A tyrosine on the last helix of the target, an EF-hand domain-containing protein from Nocardioides, stands out in a site rich in acidic and aliphatic side chains. The designs aimed at it are 83-residue helical minibinders. All structures and binding effects are model predictions, and experiments might show something different.

Target sequence: MKRVLSAAALVLAGATLTACGGAPTDASESDFCDAMTSAGQSIVEQGEKDGDEKVDFGDAIDELESTGTPEGISDDAREGFESVLDAMKELDGKTVDEVNDESDDLDGDDEFGDYYLETCSGA

Starting binder: GVSKFKLFYKILKIFMKFIIKNAKTGGNPEEYIKMIKKLIKAAKKFLKRLKKQTTDPEEAEKEEKAIDEFLDEMEELLKELEQ

Here is the predicted structure of the unmutated complex.
């Protein structure tokens, strides 16, 4: 029984098939909300740039990736977080004009946005 | 292709939902006034670029309408906070 549990625990750890991103999944809600606020401020500043200037999402990416999402988040909302993070990595270093020409689907972005709003409002 | 909305606008909108809600429900309004002014400026620049770069007028019109509605909401919120 005990030795079989070790193998079963490994299989459960392997269930991280859904954790295709690199961000943690055990953030406190307070840390998550602080990271979203800090990242949001950095992202808005990139929107003020001229078309030939490069966007710099590096600080926002580092903050979000090091913090991750809380355990209580739904799978769809966590997918949205990872989709947004991947999109930021894709856009990082491009000029504003290049960024403005990019179009893509962000799977789970609506669910993530709803989670963020419900979890961080009033916190 | 078919509009999936410009990726940058989608990202910006997600992160600004928190600021909009907290500005309406309390806290220190000075923090949110500064961020809302930056957000308005960014959205106006994006709208100006969208009008210049359009190769799909139907798609551009949908995005312009969404951004105009966002701007109206933000300017109304700013007016309330600056009373």
């Amino acid at each position: 029984m005990k030795r079989v549990l070790s193998a079963a625990a490994l299989v459960l750890a392997g269930a991280t098939l859904t954790a295709c991103g690199g961000a943690p999944t055990d953030a406190s809600e307070s840390d998550f909300c602080d990271a979203m606020t800090s990242a949001g401020q950095s992202i808005v500043e990139q929107g003020e740039k001229d078309g030939d200037e490069k966007v710099d999402f590096g600080d926002a990416i580092d903050e979000l990736e090091s913090t991750g999402t809380p355990e209580g988040i739904s799978d769809d909302a966590r997918e949205g977080f990872e989709s947004v993070l991947d999109a930021m990595k894709e856009l990082d270093g491009k000029t504003v004009d290049e960024v403005n020409d990019e179009s893509d689907d962000l799977d789970g972005d609506d669910e993530f946005g709803d989670y963020y709003l419900e979890t961080c409002s009033g916190a | 292709g078919v509009s999936k909305f410009k990726l940058f606008y989608k990202i910006l909108k997600i992160f600004m939902k928190f600021i909009i809600k907290n500005a309406k429900t309390g806290g220190n309004p000075e923090e949110y006034i500064k961020m809302i002014k930056k957000l308005i400026k960014a959205a106006k620049k994006f709208l100006k670029r969208l009008k210049k770069q359009t190769t799909d007028p139907e798609e551009a019109e949908k995005e312009e309408k969404a951004i105009d509605e966002f701007l109206d909401e933000m300017e109304e919120l700013l007016k309330e906070l600056e009373q």

Each mutant is made from, and compared with, the baseline, meaning the best design so far. Changes are always in the binder, and the residues listed as contacts belong to the target.

The first mutant, Leu12→Trp/Lys21→Leu/Phe46→Tyr, alters helices 1 and 2 of a starting design that has no reliable placement on the target, and hence no assignable contacts. It ranks about the same. Its placement is just as uncertain, so the changes are dropped.

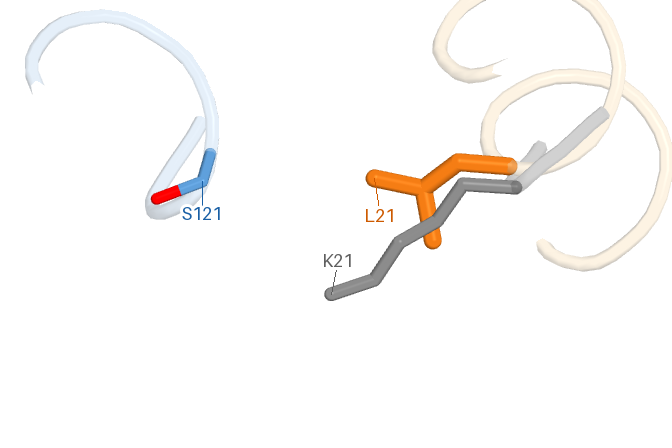
Lys21→Leu near target Ser121, with the old side chain gray, the new one orange and target residues blue. The close-ups each come from a single predicted structure, whose polar contacts are dashed; the description keeps to bonds found in a majority of the models.

Phe18→Tyr adds a hydroxyl to a helix 1 ring whose partners are likewise undefined. Predicted binding is essentially unchanged, and the model still cannot place the binder with confidence.

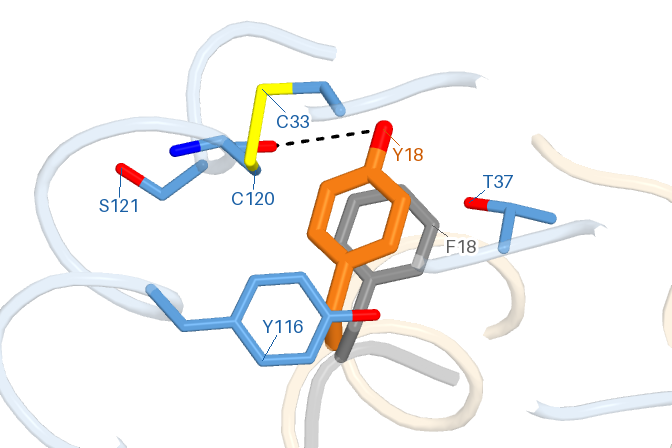
Phe18→Tyr with target Cys33, Thr37, Tyr116 and Cys120.

Arg49→His/Gln53→Asn shortens a side chain in helix 2 and another in the following loop, neither with known contacts. This mutant ranks better and becomes the baseline. A defined interface appears, in which His49 hydrogen-bonds to target Asp97 and Asp101 and rests against Asn100, while Asn53 has no lasting partner. The compact imidazole plausibly suits this acidic patch, although the two changes are not tested separately.

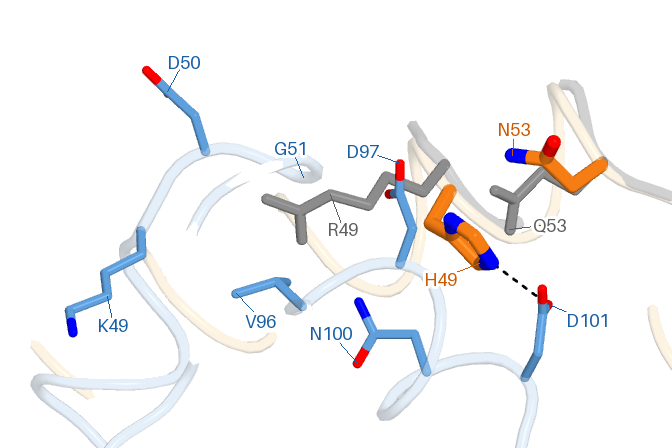
Arg49→His/Gln53→Asn with target Asp97, Asn100 and Asp101.

In Ile14→Val/Ala42→Gln, the helix 1 isoleucine originally lies against target Gly113 and Tyr116, and the helix 2 alanine against Gly47. The pair is predicted to diminish binding, and the binder no longer settles into a reliable position. Valine may underfill one contact, or glutamine may crowd the close approach that a target glycine allows.

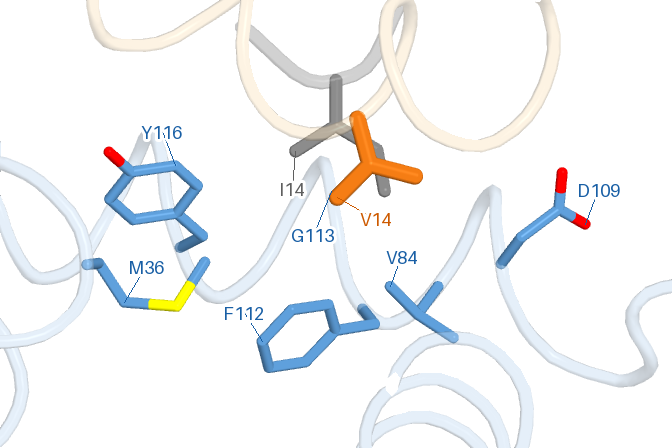
Ile14→Val with target Phe112, Gly113 and Tyr116.

Phe18→Tyr is next made on this baseline, where the phenylalanine contacts target Tyr116, Leu117 and Cys120. The result is a poorer predicted binder. Tyr18 keeps Tyr116 and Cys120 but loses Leu117, and contacts shift elsewhere, with binder Met35 leaving Gly40. The hydroxyl seems to bring no compensating hydrogen bond.

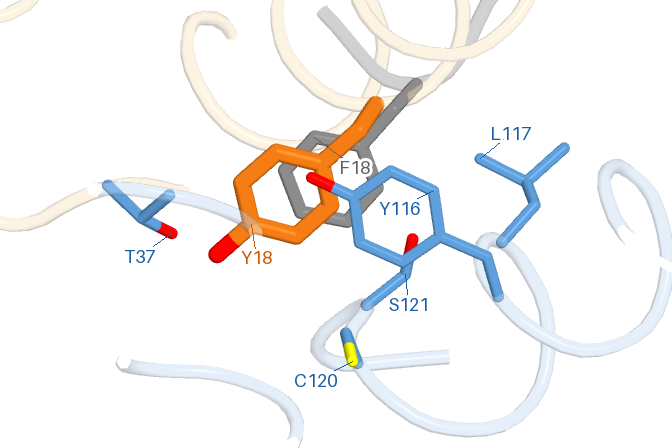
Phe18→Tyr with target Tyr116, Leu117 and Cys120.

Phe15→Met/Lys41→Arg/Glu64→Ile spans all three helices. Phe15 touches target Met36, Gly40, Ile43 and Tyr116, Lys41 forms a salt bridge with Glu48, and Glu64 has no steady partner. The mutant ranks far better, and all three changes are carried forward. Met15 touches only Gly40, Arg41 keeps the salt bridge, and Ile64 stays off the interface. Near the binder's N terminus, Phe5 gains a backbone-to-backbone hydrogen bond with target Asp104, Lys4 reaches Asp105 and Lys6 reaches Asn100, though Leu7 loses some contacts. A flexible methionine may let helix 1 seat differently, but no single change can be credited.

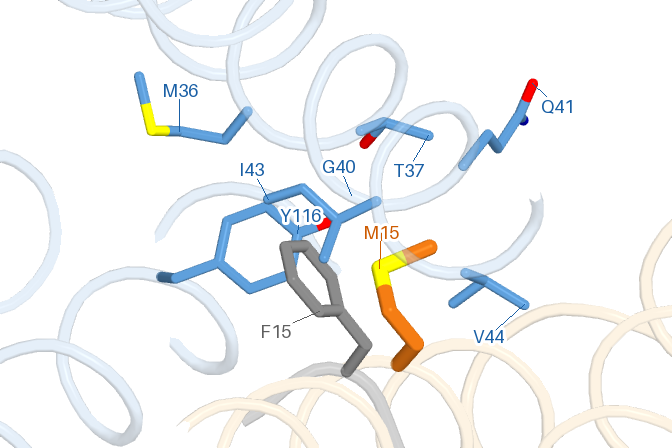
Phe15→Met with target Met36, Gly40, Ile43 and Tyr116.

On the new baseline, Phe18→Tyr again replaces a ring lying against target Tyr116, Leu117 and Cys120. The ranking hardly moves, and the change is not kept. Tyr18 loses Leu117 as before, so that contact alone is unlikely to explain the earlier decline.

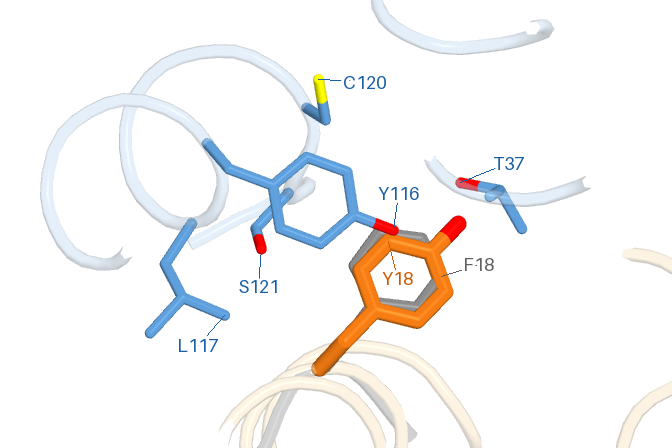
Phe18→Tyr beside target Thr37, Tyr116, Leu117 and Cys120.

Ser3→Phe/Lys4→Leu/Phe18→Val changes the N-terminal loop and helix 1. Ser3 grazes target Asp104 and Asp105, Lys4 lies along Ser103 to Asp105, and Phe18 covers Tyr116, Leu117 and Cys120. This mutant is a far poorer predicted binder, with no dependable placement. Hydrophobic side chains are probably ill suited to the acidic loop, and valine cannot fill the space of a ring; either could be responsible.

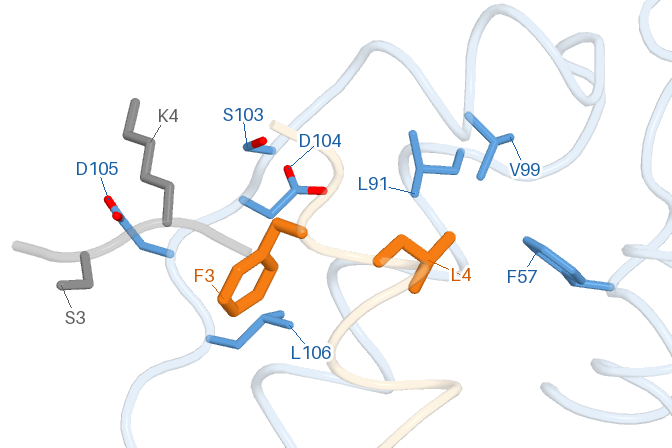
Ser3→Phe/Lys4→Leu, laid onto the baseline's pose, with target Ser103, Asp104 and Asp105.

Val2→Asn replaces an N-terminal residue that only brushes target Asp105 and Asp107. The change is predicted to boost binding and joins the baseline. Asn2 itself merely skims Asp105, but binder Lys4 now forms a salt bridge with that aspartate, and Phe5 settles against Val84 and Leu106. A few other contacts lapse. The benefit appears indirect, perhaps because a polar residue lets the loop sit more comfortably beside the acidic surface.

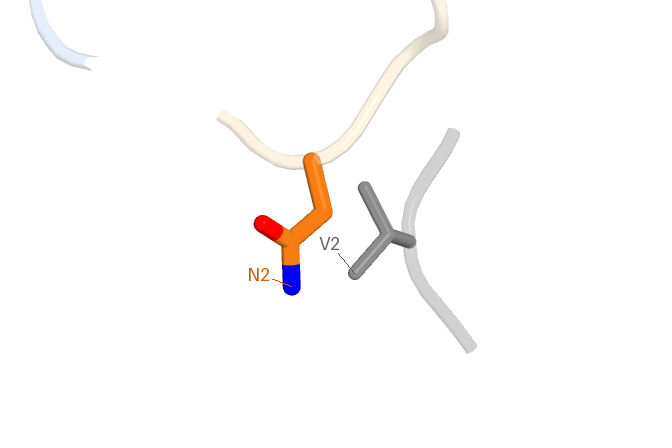
Val2→Asn, with no target residue near enough to be drawn.

Lys24→Leu removes a charge from the loop after helix 1, where the lysine has no steady target contact. It ranks far worse. Leu24 has no partner either, yet distant interactions disappear: the Lys4 salt bridge, and the hold of Phe5 on target Val84 and Asp104. Local contacts do not explain this, though weaker attraction to the acidic target or an altered binder loop could.

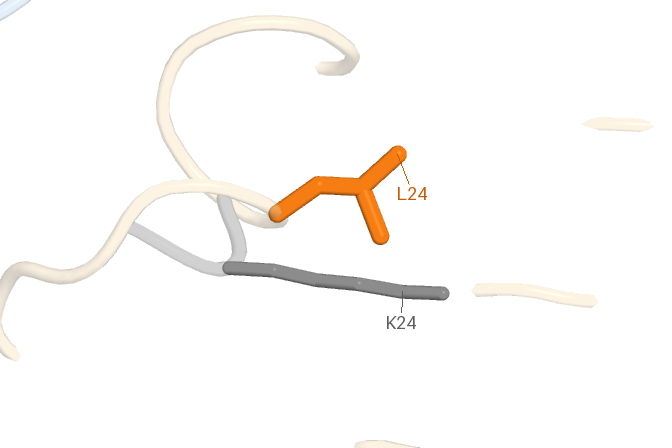
Lys24→Leu, with no target residue within drawing range.

Phe18→Tyr/Asp72→Ala combines the ring change, now facing target Thr37, Tyr116 and Cys120, with removal of a helix 3 carboxylate that lies off the interface. Predicted binding stays about level. Tyr18 keeps the same partners and Ala72 finds none, so the baseline stands.

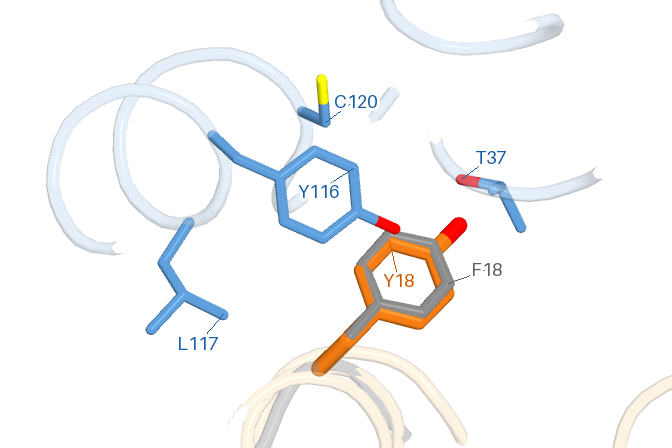
Phe18→Tyr with target Thr37, Tyr116 and Cys120.

Ile14→Leu/Phe18→Tyr/Phe46→Tyr makes three conservative changes. Ile14 contacts target Gly113, Tyr116 and Leu117, Phe18 contacts Thr37, Tyr116 and Cys120, and Phe46 in helix 2 contacts Asn100. Together they are predicted to diminish binding sharply. Each new residue keeps its partners, but binder His49 loses Asp97, hydrogen bond included, and Leu7 leaves Ile43. Different branching at position 14 or the hydroxyl at 46 may nudge the helices out of place.

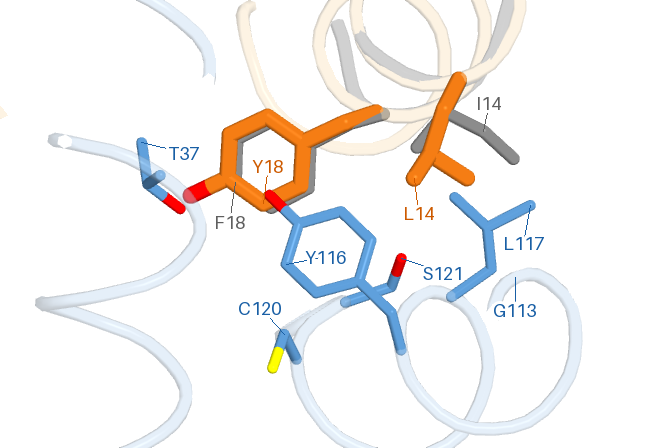
Ile14→Leu and Phe18→Tyr with target Thr37, Gly113, Tyr116, Leu117 and Cys120.

Phe18→Tyr is then made alone, at the same contact with target Thr37, Tyr116 and Cys120. It ranks on a par with the baseline and preserves all three contacts. The preceding loss therefore probably involves Leu14, Tyr46 or both.

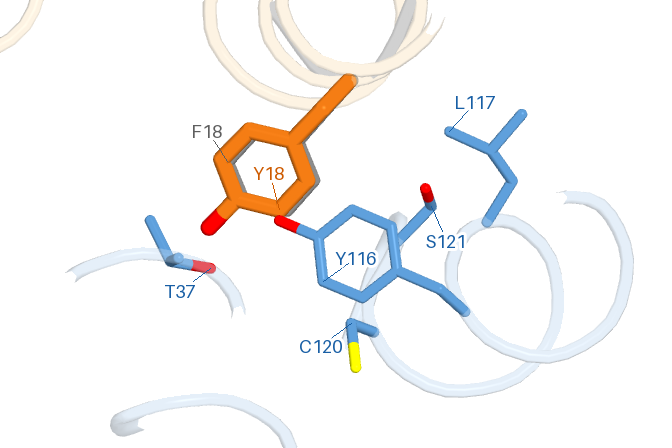
Phe18→Tyr among target Thr37, Tyr116, Cys120 and Ser121.

Lys17→Glu/Phe18→Tyr adds a charge reversal in helix 1, where Lys17 leans on target Leu117 and Phe18 has the same three partners. No appreciable difference in predicted binding results, and neither change is retained. Glu17 still touches Leu117, which suggests that this contact uses the side chain's aliphatic stem more than its charge.

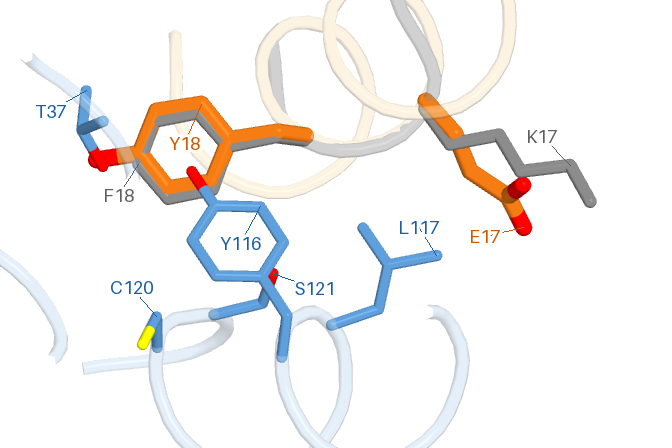
Lys17→Glu/Phe18→Tyr with target Thr37, Tyr116, Leu117 and Cys120.

Ala42→Tyr enlarges a helix 2 residue that lightly touches target Val44, Gly47 and Glu48. The mutant ranks far worse. Tyr42 presses against Val44 and Gly47, and binder Lys10 and Lys45 gain contacts, but Lys4 loses its salt bridge and Phe5 loses Val84 and its backbone hydrogen bond. The ring probably acts as a wedge, consistent with the decline of the mutant carrying Gln42.

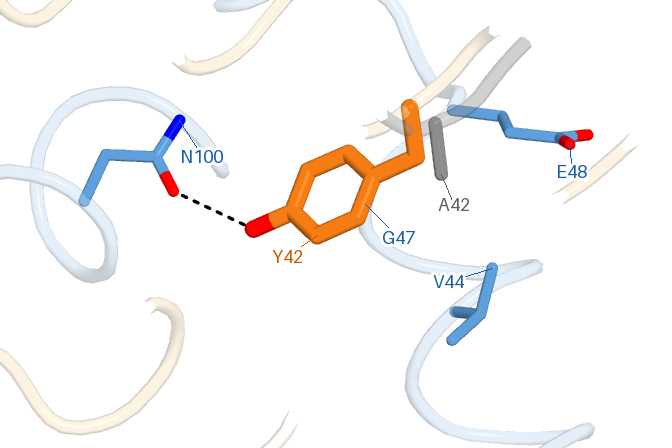
Ala42→Tyr with target Val44, Gly47 and Glu48.

Phe5→Asn/Ile14→Leu alters the loop residue that lies against target Val84, Leu106 and Asp109 and bonds to the Asp104 backbone, along with the isoleucine on Gly113, Tyr116 and Leu117. This is a poorer predicted binder. Asn5 only grazes Glu102 to Asp104, and the Lys4 salt bridge is lost, while Leu14 keeps its partners. Loss of a hydrophobic anchor is a likely cause, but Leu14 may contribute, since binder Leu7 leaves Ile43 in both mutants that carry it.

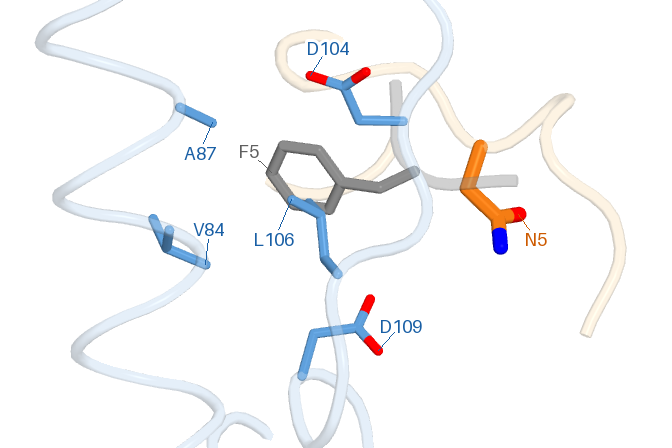
Phe5→Asn with target Val84, Asp104, Leu106 and Asp109.

Phe18→Tyr/Leu39→Tyr changes the ring facing target Thr37, Tyr116 and Cys120, and a helix 2 leucine resting on Val44. Predicted binding is greatly diminished. Tyr18 keeps its contacts and Tyr39 reaches Gln41 as well as Val44, but binder Phe5 comes away from Val84, Leu106 and Asp109. Because Tyr18 alone is neutral on this baseline, the bulk of Tyr39 is the likelier cause.

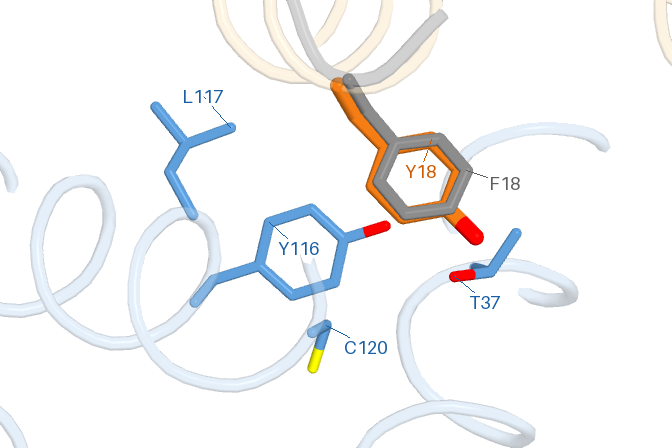
Phe18→Tyr against target Thr37, Tyr116, Leu117 and Cys120.

The best design overall carries Val2→Asn/Phe15→Met/Lys41→Arg/Arg49→His/Gln53→Asn/Glu64→Ile. It ranks far better than the start and has a confidently predicted interface.

Final binder: GNSKFKLFYKILKIMMKFIIKNAKTGGNPEEYIKMIKKLIRAAKKFLKHLKKNTTDPEEAEKEIKAIDEFLDEMEELLKELEQ

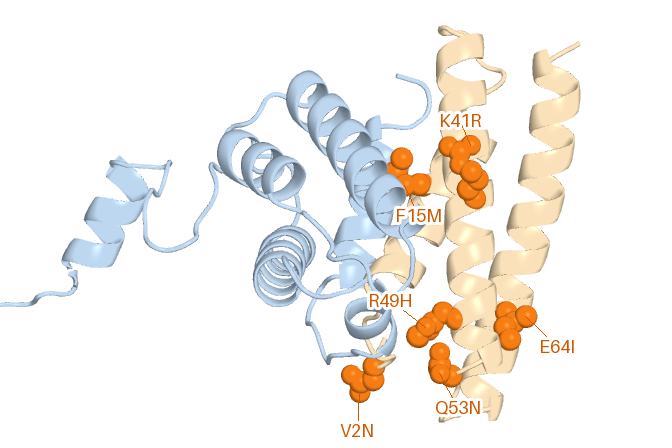
The final complex, with the target pale blue, the binder pale orange and the side chains that differ from the start as orange spheres.

The predictions favor a binder that lays hydrophobic side chains along the target's nonpolar surface and meets the acidic rim with basic or polar ones. Binder Phe5 lies on target Val84 and Leu106, with its backbone bonded to Asp104. Leu7, Phe8 and Ile11, none of them varied, cover the patch around target Ile43, the first two also reaching Phe57 and Val99. Around target Tyr116, the preferred set is isoleucine at binder position 14, methionine at 15 and an aromatic ring at 18, where tyrosine offers no advantage over phenylalanine.

At the rim, binder Lys4 pairs with target Asp105, Lys10 with Asp109 and Asp110, Lys38 with Glu45, Arg41 with Glu48, and Lys45 with Asp50. His49 hydrogen-bonds to Asp97 and Asp101, and polar asparagine is preferred to valine at position 2.

The predictions disfavor added bulk at binder positions 39 and 42, where helix 2 runs close to target Val44 and Gly47, and leucine in place of Lys24, despite its lack of direct contact. On the evidence of combined changes only, they also argue against hydrophobic residues at 3 and 4, loss of the ring at 5 or 18, and replacing Ile14 or Phe46. Above all, they favor keeping the binder's N-terminal loop seated, since its contacts weaken in several of the poorest mutants, even when the change lies far away.